Fitting a minibinder to a thioredoxin family protein

A glutamine near the end of a helix stands out at this site on a thioredoxin family protein from Evansella clarkii. Its side chain offers both an amide for hydrogen bonding and a carbon stem to lean against. All structures and binding outcomes here are computational predictions, not measurements.

Target, possibly one domain of the full protein: MMLNCFLWEGKILKKINSGRELSKIIEDSREPLLVYAFTPMCGTCRLAKQLLVVLEQTEGVPAIIEIDINYFKEEAAKWEISSVPCLLYIENSELRDKVYAFESVTKLYSFAKEQ

Starting binder, 79 residues: GESPLERIRRLFREFLEKMLKLYEEKGKKSKERKKEAKEAFEKFFKAFRKEYKKLKEEEKEIAILFLSGAVALFREVLN

A model of the two together, with the target as the first chain:
């Protein structure tokens, strides 16, 4: 059951562990990307991830990847990420917009779709 | 066919699509929209409970994520 195996592995969002890998994915993408920045010690980041897992199951939502911001200090500075959780909309290798509020599934859905 | 977890995922996606459509139709008669949302949630939750009982223990945490998201979205559509 290939679909069950992917969901069951407990990693629904693809995690990227290096700046080089992240840069390659962004440069190679012909479609918008959502980048979710978090830290392991952030309590609200767990709730944010739960909402993003839901969004990933929604048709038309860009691919969502996650990064532990502790390992992406250059990216944090470049994109002016001031806190976590943070969701970044990247298109054509450029940051188009970002949000820090994870209180509403419908607002996150609008953010993902309306760029 | 489908496994119980695959069926829950499909039920969840169908529910999401319905809720997001109702959300995008703001301005429609509020009473009718709320009625449709409630009926859809009741149908989803009834089917969810049936399939949840069949899940392996390791699959239950994922199913609860789907239920939690469904409840959150349902509350937003009702408001």
């Amino acid at each position: 059951m290939m679909l069950n195996c992917f969901l069951w592995e407990g990693k629904i969002l693809k995690k990227i562990n290096s700046g080089r890998e992240l840069s390659k994915i962004i440069e190679d993408s012909r479609e918008p990307l959502l980048v979710y920045a978090f830290t392991p010690m952030c309590g609200t980041c767990r709730l944010a991830k739960q909402l993003l897992v839901v969004l990933e199951q929604t048709e038309g939502v860009p691919a969502i990847i996650e990064i532990d911001i502790n390992y992406f200090k250059e990216e944090a500075a470049k994109w002016e990420i001031s806190s976590v959780p943070c969701l970044l909309y990247i298109e054509n290798s450029e940051l188009r917009d970002k949000v820090y509020a994870f209180e509403s599934v419908t607002k996150l859905y609008s953010f993902a779709k309306e760029q | 066919g489908e496994s119980p977890l695959e069926r829950i995922r499909r039920l969840f996606r169908e529910f999401l699509e319905k809720m997001l459509k109702l959300y995008e139709e703001k301005g429609k008669k509020s009473k009718e929209r709320k009625k449709e949302a409630k009926e859809a949630f009741e149908k989803f939750f009834k089917a969810f409970r049936k399939e949840y009982k069949k899940l392996k223990e390791e699959e239950k945490e994922i199913a609860i994520l789907f239920l939690s998201g469904a409840v959150a979205l349902f509350r937003e559509v009702l408001n």

That glutamine is the target's Gln57. The binder's first and third helices meet it, along with nearby Val54 and a second patch running from Ser104 to Tyr109. Edits always refer to the binder. Each candidate is made from, and compared with, the best design so far, called the incumbent.

Q: Phe66, on the binder's third helix, rests against the target's Gln57. What does p.Phe66Val do?

A: The candidate ranks lower and is dropped. It has no reliable placement on the target. Valine may be too short to fill the space the ring occupies.

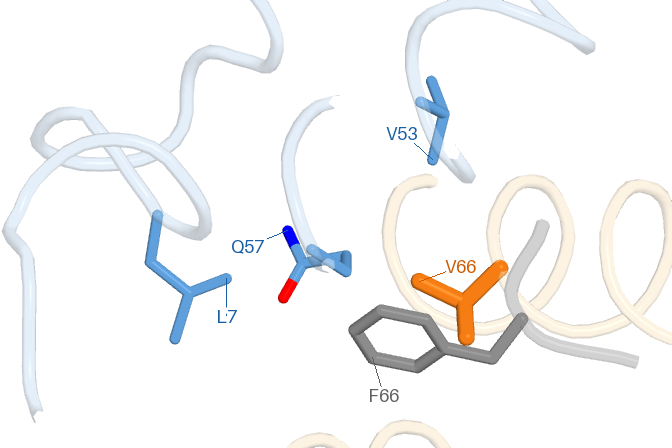
The p.Phe66Val edit beside target Leu7, Val53 and Gln57, with the old side chain gray, the new one orange and target residues blue. Dashes in these pictures mark polar contacts in a single prediction; a bond that most other predictions lack is treated as absent in the text.

Q: Ile62, on the same helix, touches the target's Leu7. How does p.Ile62Lys fare?

A: Predicted binding is weaker, so isoleucine stays. The docking becomes uncertain, perhaps because a charged side chain is a poor partner for leucine.

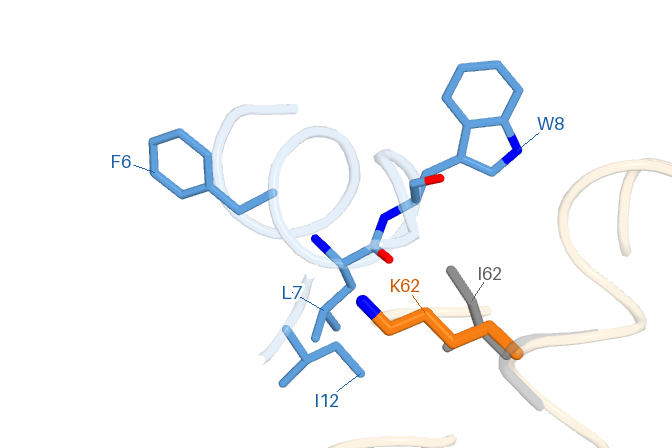
The p.Ile62Lys variant laid onto the earlier design's pose, near target Phe6, Leu7, Trp8 and Ile12.

Q: Leu5, on the binder's first helix, has no steady partner, and Ala72, on the third, grazes the target's Val105. What comes of p.Leu5Met/p.Ala72Leu?

A: The candidate ranks about level, and neither edit is kept. The pose shifts, Met5 finds no lasting contact, and Leu72 only brushes target Leu47, Leu51 and Val105. The added bulk seems to find little to grip.

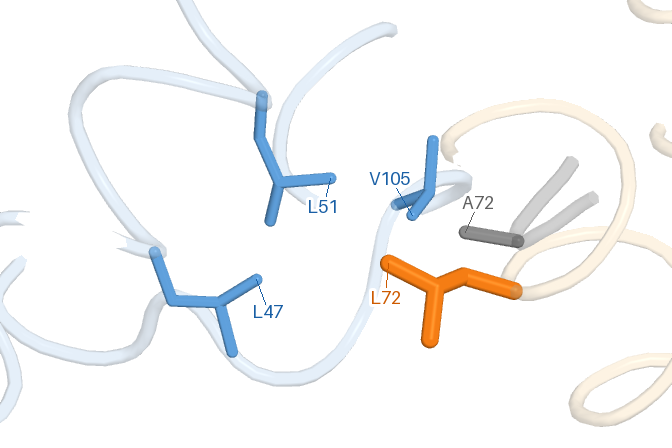
The p.Ala72Leu edit with target Leu47, Leu51 and Val105.

Q: Glu6, on the binder's first helix, makes no consistent contact with the target. What follows from p.Glu6Gln?

A: Computed binding is essentially unchanged, and the incumbent stays. In a shifted pose, the now neutral side chain lies against target Trp8, a contact that appears to be worth little.

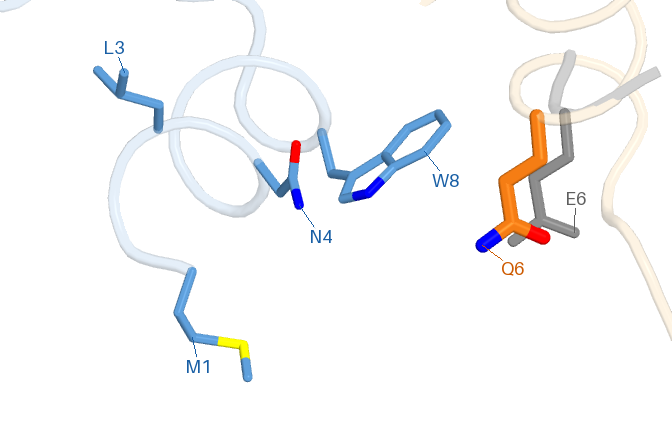
The p.Glu6Gln edit near target Met1, Leu3, Asn4 and Trp8.

Q: Glu17, on the binder's first helix, sits close to the target's Glu59, which is also negative. What is the effect of p.Glu17Lys?

A: Predicted binding is far stronger, and this becomes the incumbent. Lys17 has no steady partner in this model, so relief of charge repulsion is the likely cause. Elsewhere, binder Leu5 meets target Phe6, Arg9 meets Gly10, and Arg13 hydrogen-bonds to the backbone of Gln57.

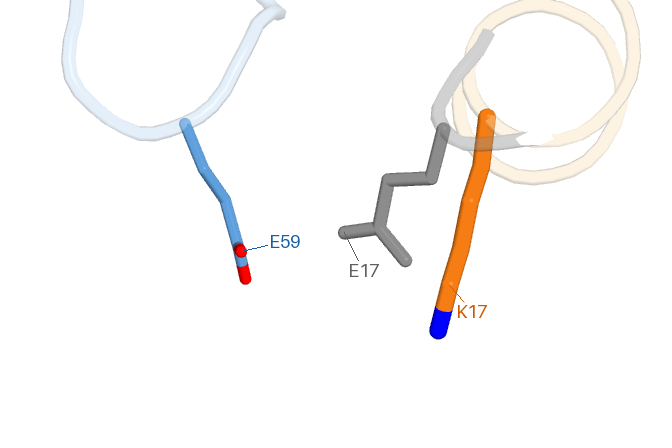
The p.Glu17Lys edit beside target Glu59.

Q: Binder Arg9, on the first helix, lies against target Phe6, Gly10 and Gln57, hydrogen-bonding to Gln57 and the Gly10 backbone. Where does p.Arg9Leu land?

A: It scores below the incumbent and is set aside. Leu9 touches target Leu7 and Gln57, but its side chain cannot hydrogen-bond. The pose shifts: binder Phe66 gains Leu7, while Leu5 loses Phe6 and Arg13 loses its backbone bond. The incumbent's pose may depend on the arginine's polar contacts.

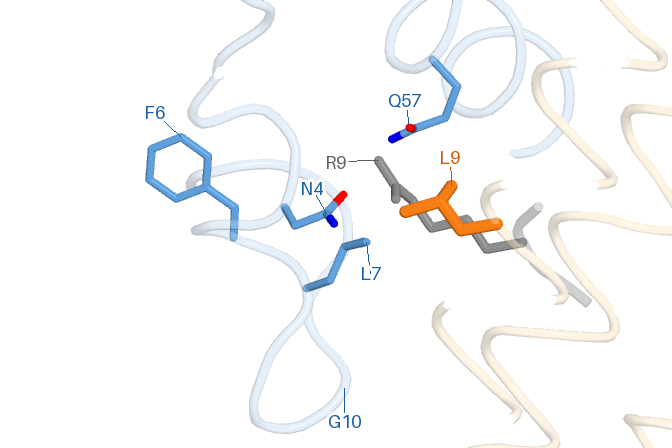
The p.Arg9Leu edit among target Asn4, Phe6, Leu7, Gly10 and Gln57.

Q: Leu16, on the binder's first helix, nestles against target Val54 and Gln57. What happens with p.Leu16Ile?

A: Computed binding goes up sharply, and the edit joins Lys17 in the new incumbent. Ile16 keeps those partners and also reaches target Thr58. Isoleucine is the same size as leucine but branches nearer the backbone, which probably fits this surface more closely.

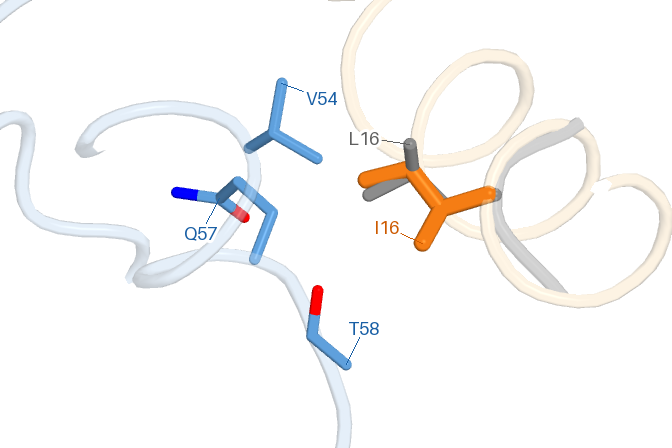
The p.Leu16Ile edit against target Val54, Gln57 and Thr58.

Q: On the binder's third helix, Phe66 now covers target Ile12, Val53 and Gln57, and Leu73 touches Val105. How does p.Phe66Leu/p.Leu73Met compare?

A: It ranks far lower and is discarded. Leu66 holds only Ile12, while Met73 adds Val54. Binder Leu20, Tyr23 and Leu65 gain contacts, but Arg9 lets go of Gln57 and Arg13 loses its bond to that residue's backbone. Losing the ring is a plausible cause, given the valine result, though the methionine may contribute.

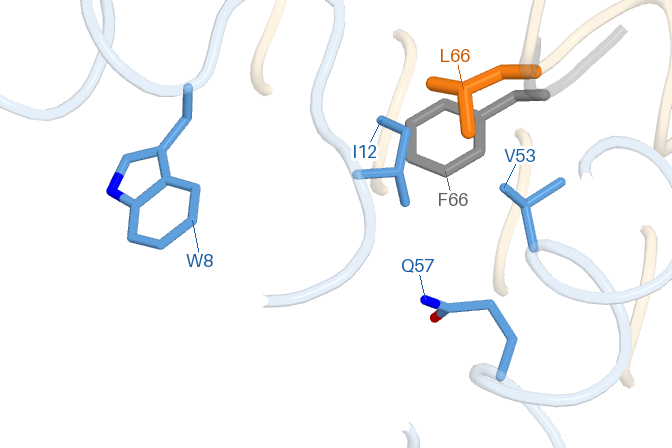
The p.Phe66Leu edit near target Trp8, Ile12, Val53 and Gln57.

Q: On the binder's first helix, Leu5 now touches target Trp8, and Arg13 leans on Gln57 and bonds to its backbone. What does p.Leu5Tyr/p.Arg13Gln bring?

A: The candidate scores about even with the incumbent, which stays. Tyr5 has no stable contact, but Gln13 still leans on Gln57 and hydrogen-bonds to it, so it may be a fair substitute. Binder Tyr23 also gains a bond to target Thr106, and Leu65 meets Val53.

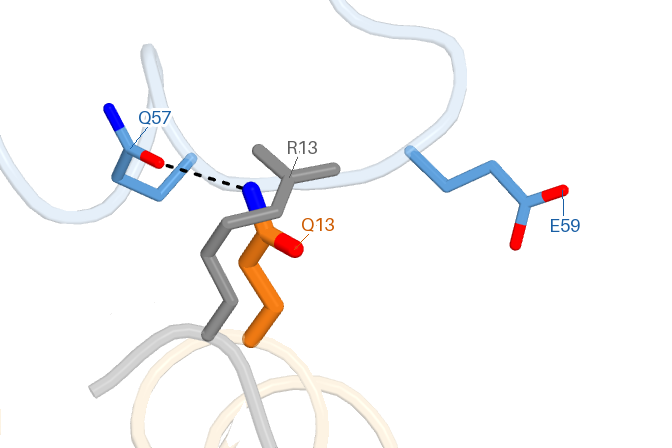
The p.Arg13Gln edit beside target Gln57 and Glu59.

Q: Binder Arg13 holds Gln57 as before. Glu76, on the third helix, hydrogen-bonds to target Ser104 and Thr106 and to the backbone of Val105 and Thr106. What about p.Arg13Asn/p.Glu76His?

A: Predicted binding is much weaker, and both edits are dropped. No dependable pose emerges. A carboxylate suits the hydroxyls and backbone amides at the start of a helix, and histidine probably cannot replace it. The shorter asparagine may also miss Gln57, so the blame cannot be divided.

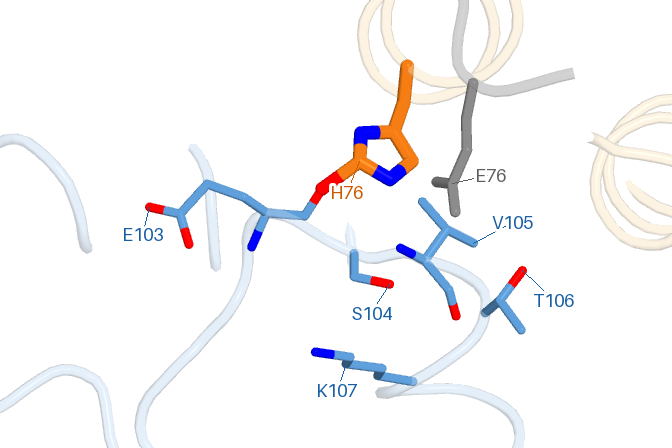
The p.Glu76His edit near target Glu103, Ser104, Val105, Thr106 and Lys107.

Q: Phe12, on the binder's first helix, lies across target Val53, Val54 and Gln57. What results from p.Phe12Glu?

A: Computed binding goes down steeply, so phenylalanine stays. Glu12 hydrogen-bonds to Gln57 but leaves the valines, while binder Ile16, Arg13 and Phe66 lose contacts with Thr58 or Gln57. Gains elsewhere, including a salt bridge from Arg9 to target Glu56, do not compensate. The valines likely need a nonpolar cover.

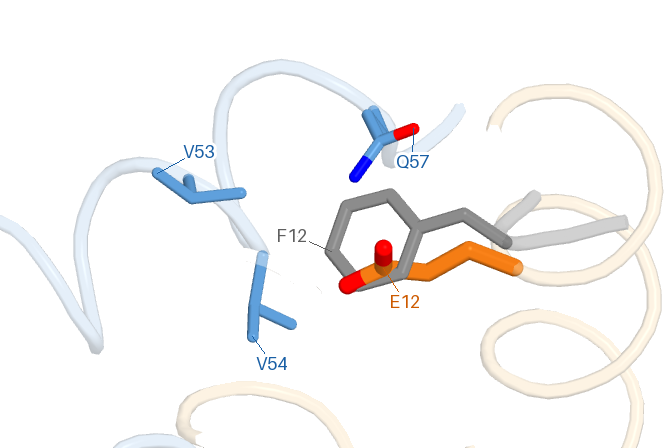
The p.Phe12Glu edit with target Val53, Val54 and Gln57.

Q: Binder Phe12 covers that same patch, and Leu65, on the third helix, skims target Ile12, Lys49 and Val53. How does p.Phe12Tyr/p.Leu65Glu do?

A: It scores far below the incumbent and is not kept. The model cannot place it with confidence. Both edits bring polar groups to largely nonpolar surroundings, and either could be responsible.

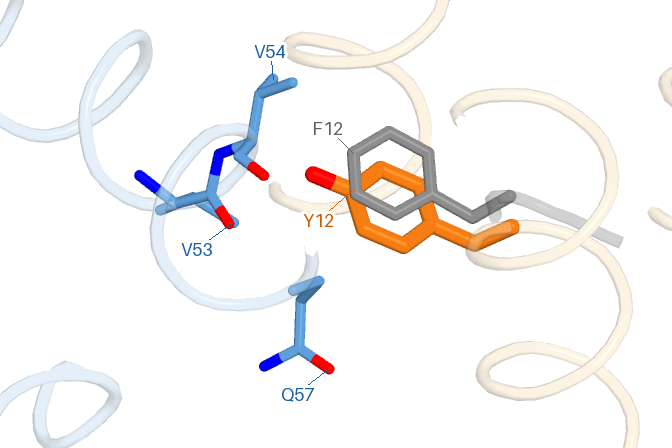
The p.Phe12Tyr edit with target Val53, Val54 and Gln57.

Q: On the binder's third helix, Ser68 touches target Gln50, and Ala72 now just reaches Leu51. What is the outcome of p.Ser68Lys/p.Ala72Leu?

A: The candidate ranks higher, and both edits enter the incumbent. Leu72 settles against Gln50, which Lys68 only grazes, and binder Phe12 loses Val53. The leucine's packing may help, but it brought no gain in its earlier pairing and setting, so neither edit can take sole credit.

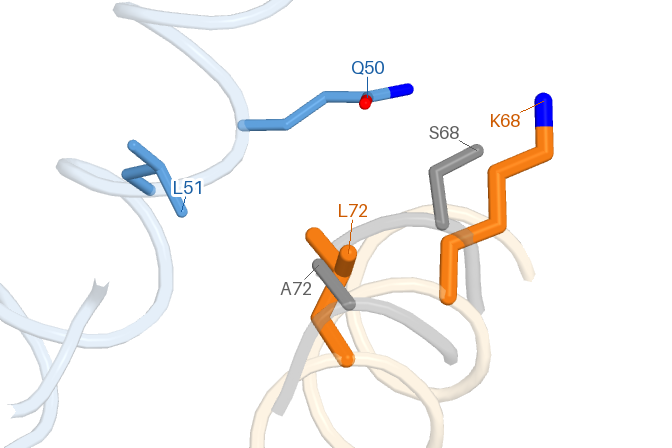
The p.Ser68Lys/p.Ala72Leu edits near target Gln50 and Leu51.

Q: Binder Ile16 contacts target Val54, Gln57 and Thr58, and Leu72 rests on Gln50. What does p.Ile16Ala/p.Leu72Val change?

A: Predicted binding is far weaker, and the incumbent stands. No trustworthy pose is found. Both side chains shrink, probably leaving gaps. The earlier sensitivity to shape makes position 16 a suspect, but this pair does not isolate it.

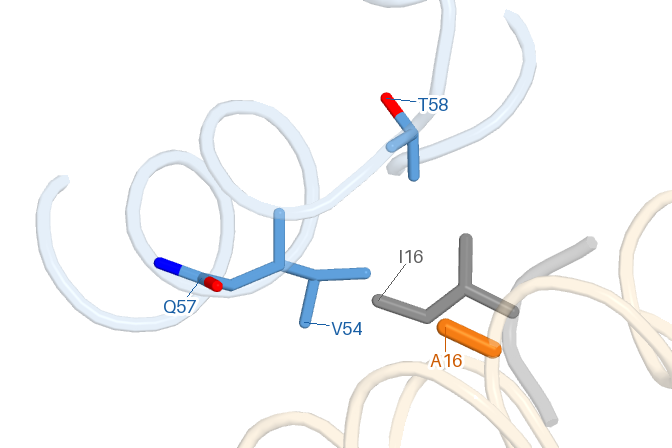
The p.Ile16Ala edit beside target Val54, Gln57 and Thr58.

Q: Binder Glu6 has no regular partner in the present incumbent either. What does p.Glu6Gln do in this setting?

A: The ranking again hardly moves, and the edit is left out. Gln6 touches target Phe6, and binder Ile62 picks up Leu7. These contacts near the target's amino terminus seem to add little.

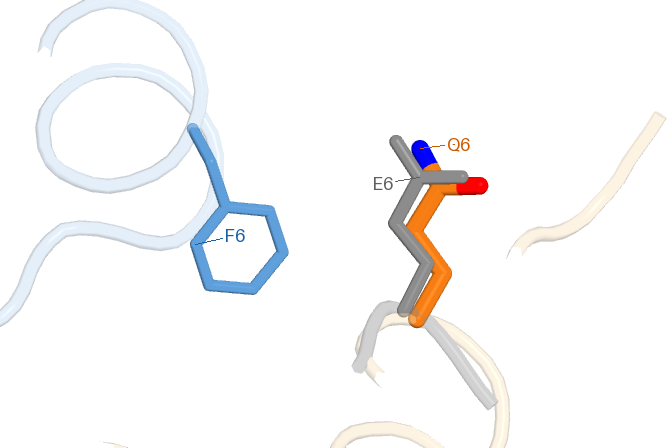
The p.Glu6Gln edit beside target Phe6.

Q: Lys38, on the binder's second helix, has no steady contact with the target. How does p.Lys38Arg compare?

A: Computed binding holds about level, so lysine stays. Arg38 keeps the positive charge and likewise finds no partner, which probably explains the tie.

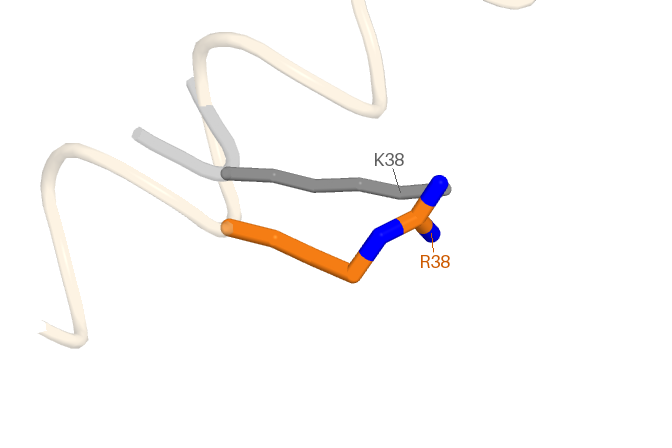
The p.Lys38Arg edit, with no target residue close enough to be drawn.

Q: On the binder's first helix, Arg9 now leans on and hydrogen-bonds to target Gln57, while Glu14 has no lasting contact. What comes of p.Arg9Leu/p.Glu14Lys?

A: The candidate ranks about the same and is not adopted. Leu9 still touches Gln57, and Lys14 has no partner. Binder Arg13 trades its bond to the Gln57 backbone for one to the side chain, and Phe66 loses Gln57. Leucine may cost less here because Arg9 no longer holds Gly10, or Lys14 may offset a loss; the contacts do not settle it.

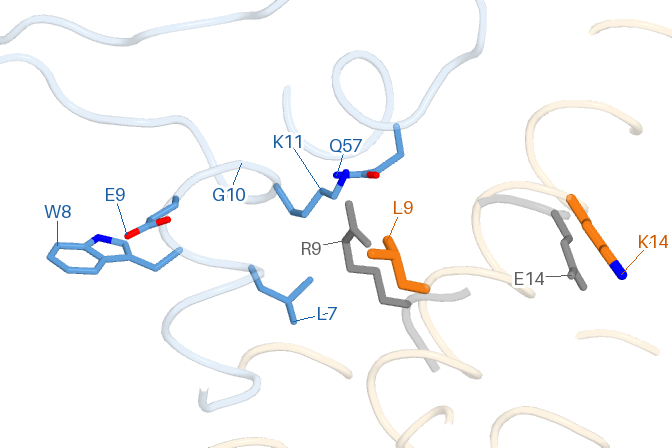
The p.Arg9Leu/p.Glu14Lys edits near target Leu7, Trp8, Glu9, Gly10, Lys11 and Gln57.

The best design overall carries p.Leu16Ile/p.Glu17Lys/p.Ser68Lys/p.Ala72Leu. It ranks far higher than the start, and its interface is predicted with confidence.

Final binder: GESPLERIRRLFREFIKKMLKLYEEKGKKSKERKKEAKEAFEKFFKAFRKEYKKLKEEEKEIAILFLKGAVLLFREVLN

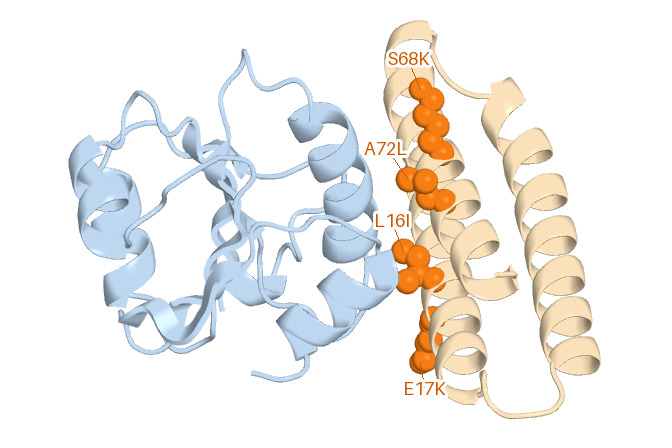
The whole final complex, with the target pale blue, the binder pale orange and side chains that differ from the start as orange spheres.

The predictions favor a close nonpolar fit around the target's Val53, Val54 and Gln57, supplied by phenylalanines at binder positions 12 and 66 and isoleucine at 16. Arg9 and Arg13 add hydrogen bonds to Gln57, though both can be replaced in some combinations without clear loss. Lysine is preferred to glutamate at 17, and in the final model it forms a salt bridge with target Glu59.

At the second patch, the favored design sets binder Leu20 on Tyr109, Tyr23 on Thr106 and Leu73 on Val105, while Glu76 bonds to Thr106 and the neighboring backbone. These roles rest mainly on modelled contacts, since none of the four is edited alone. Lys68 and Leu72, near target Gln50, are favored as a pair.

The predictions argue against a negative charge facing Glu59, glutamate at binder position 12, lysine at 62 and a small side chain at 66. With less certainty, they also discourage shrinking 16 or giving up the carboxylate at 76. The edits tried at 5, 6 and 38 offer little.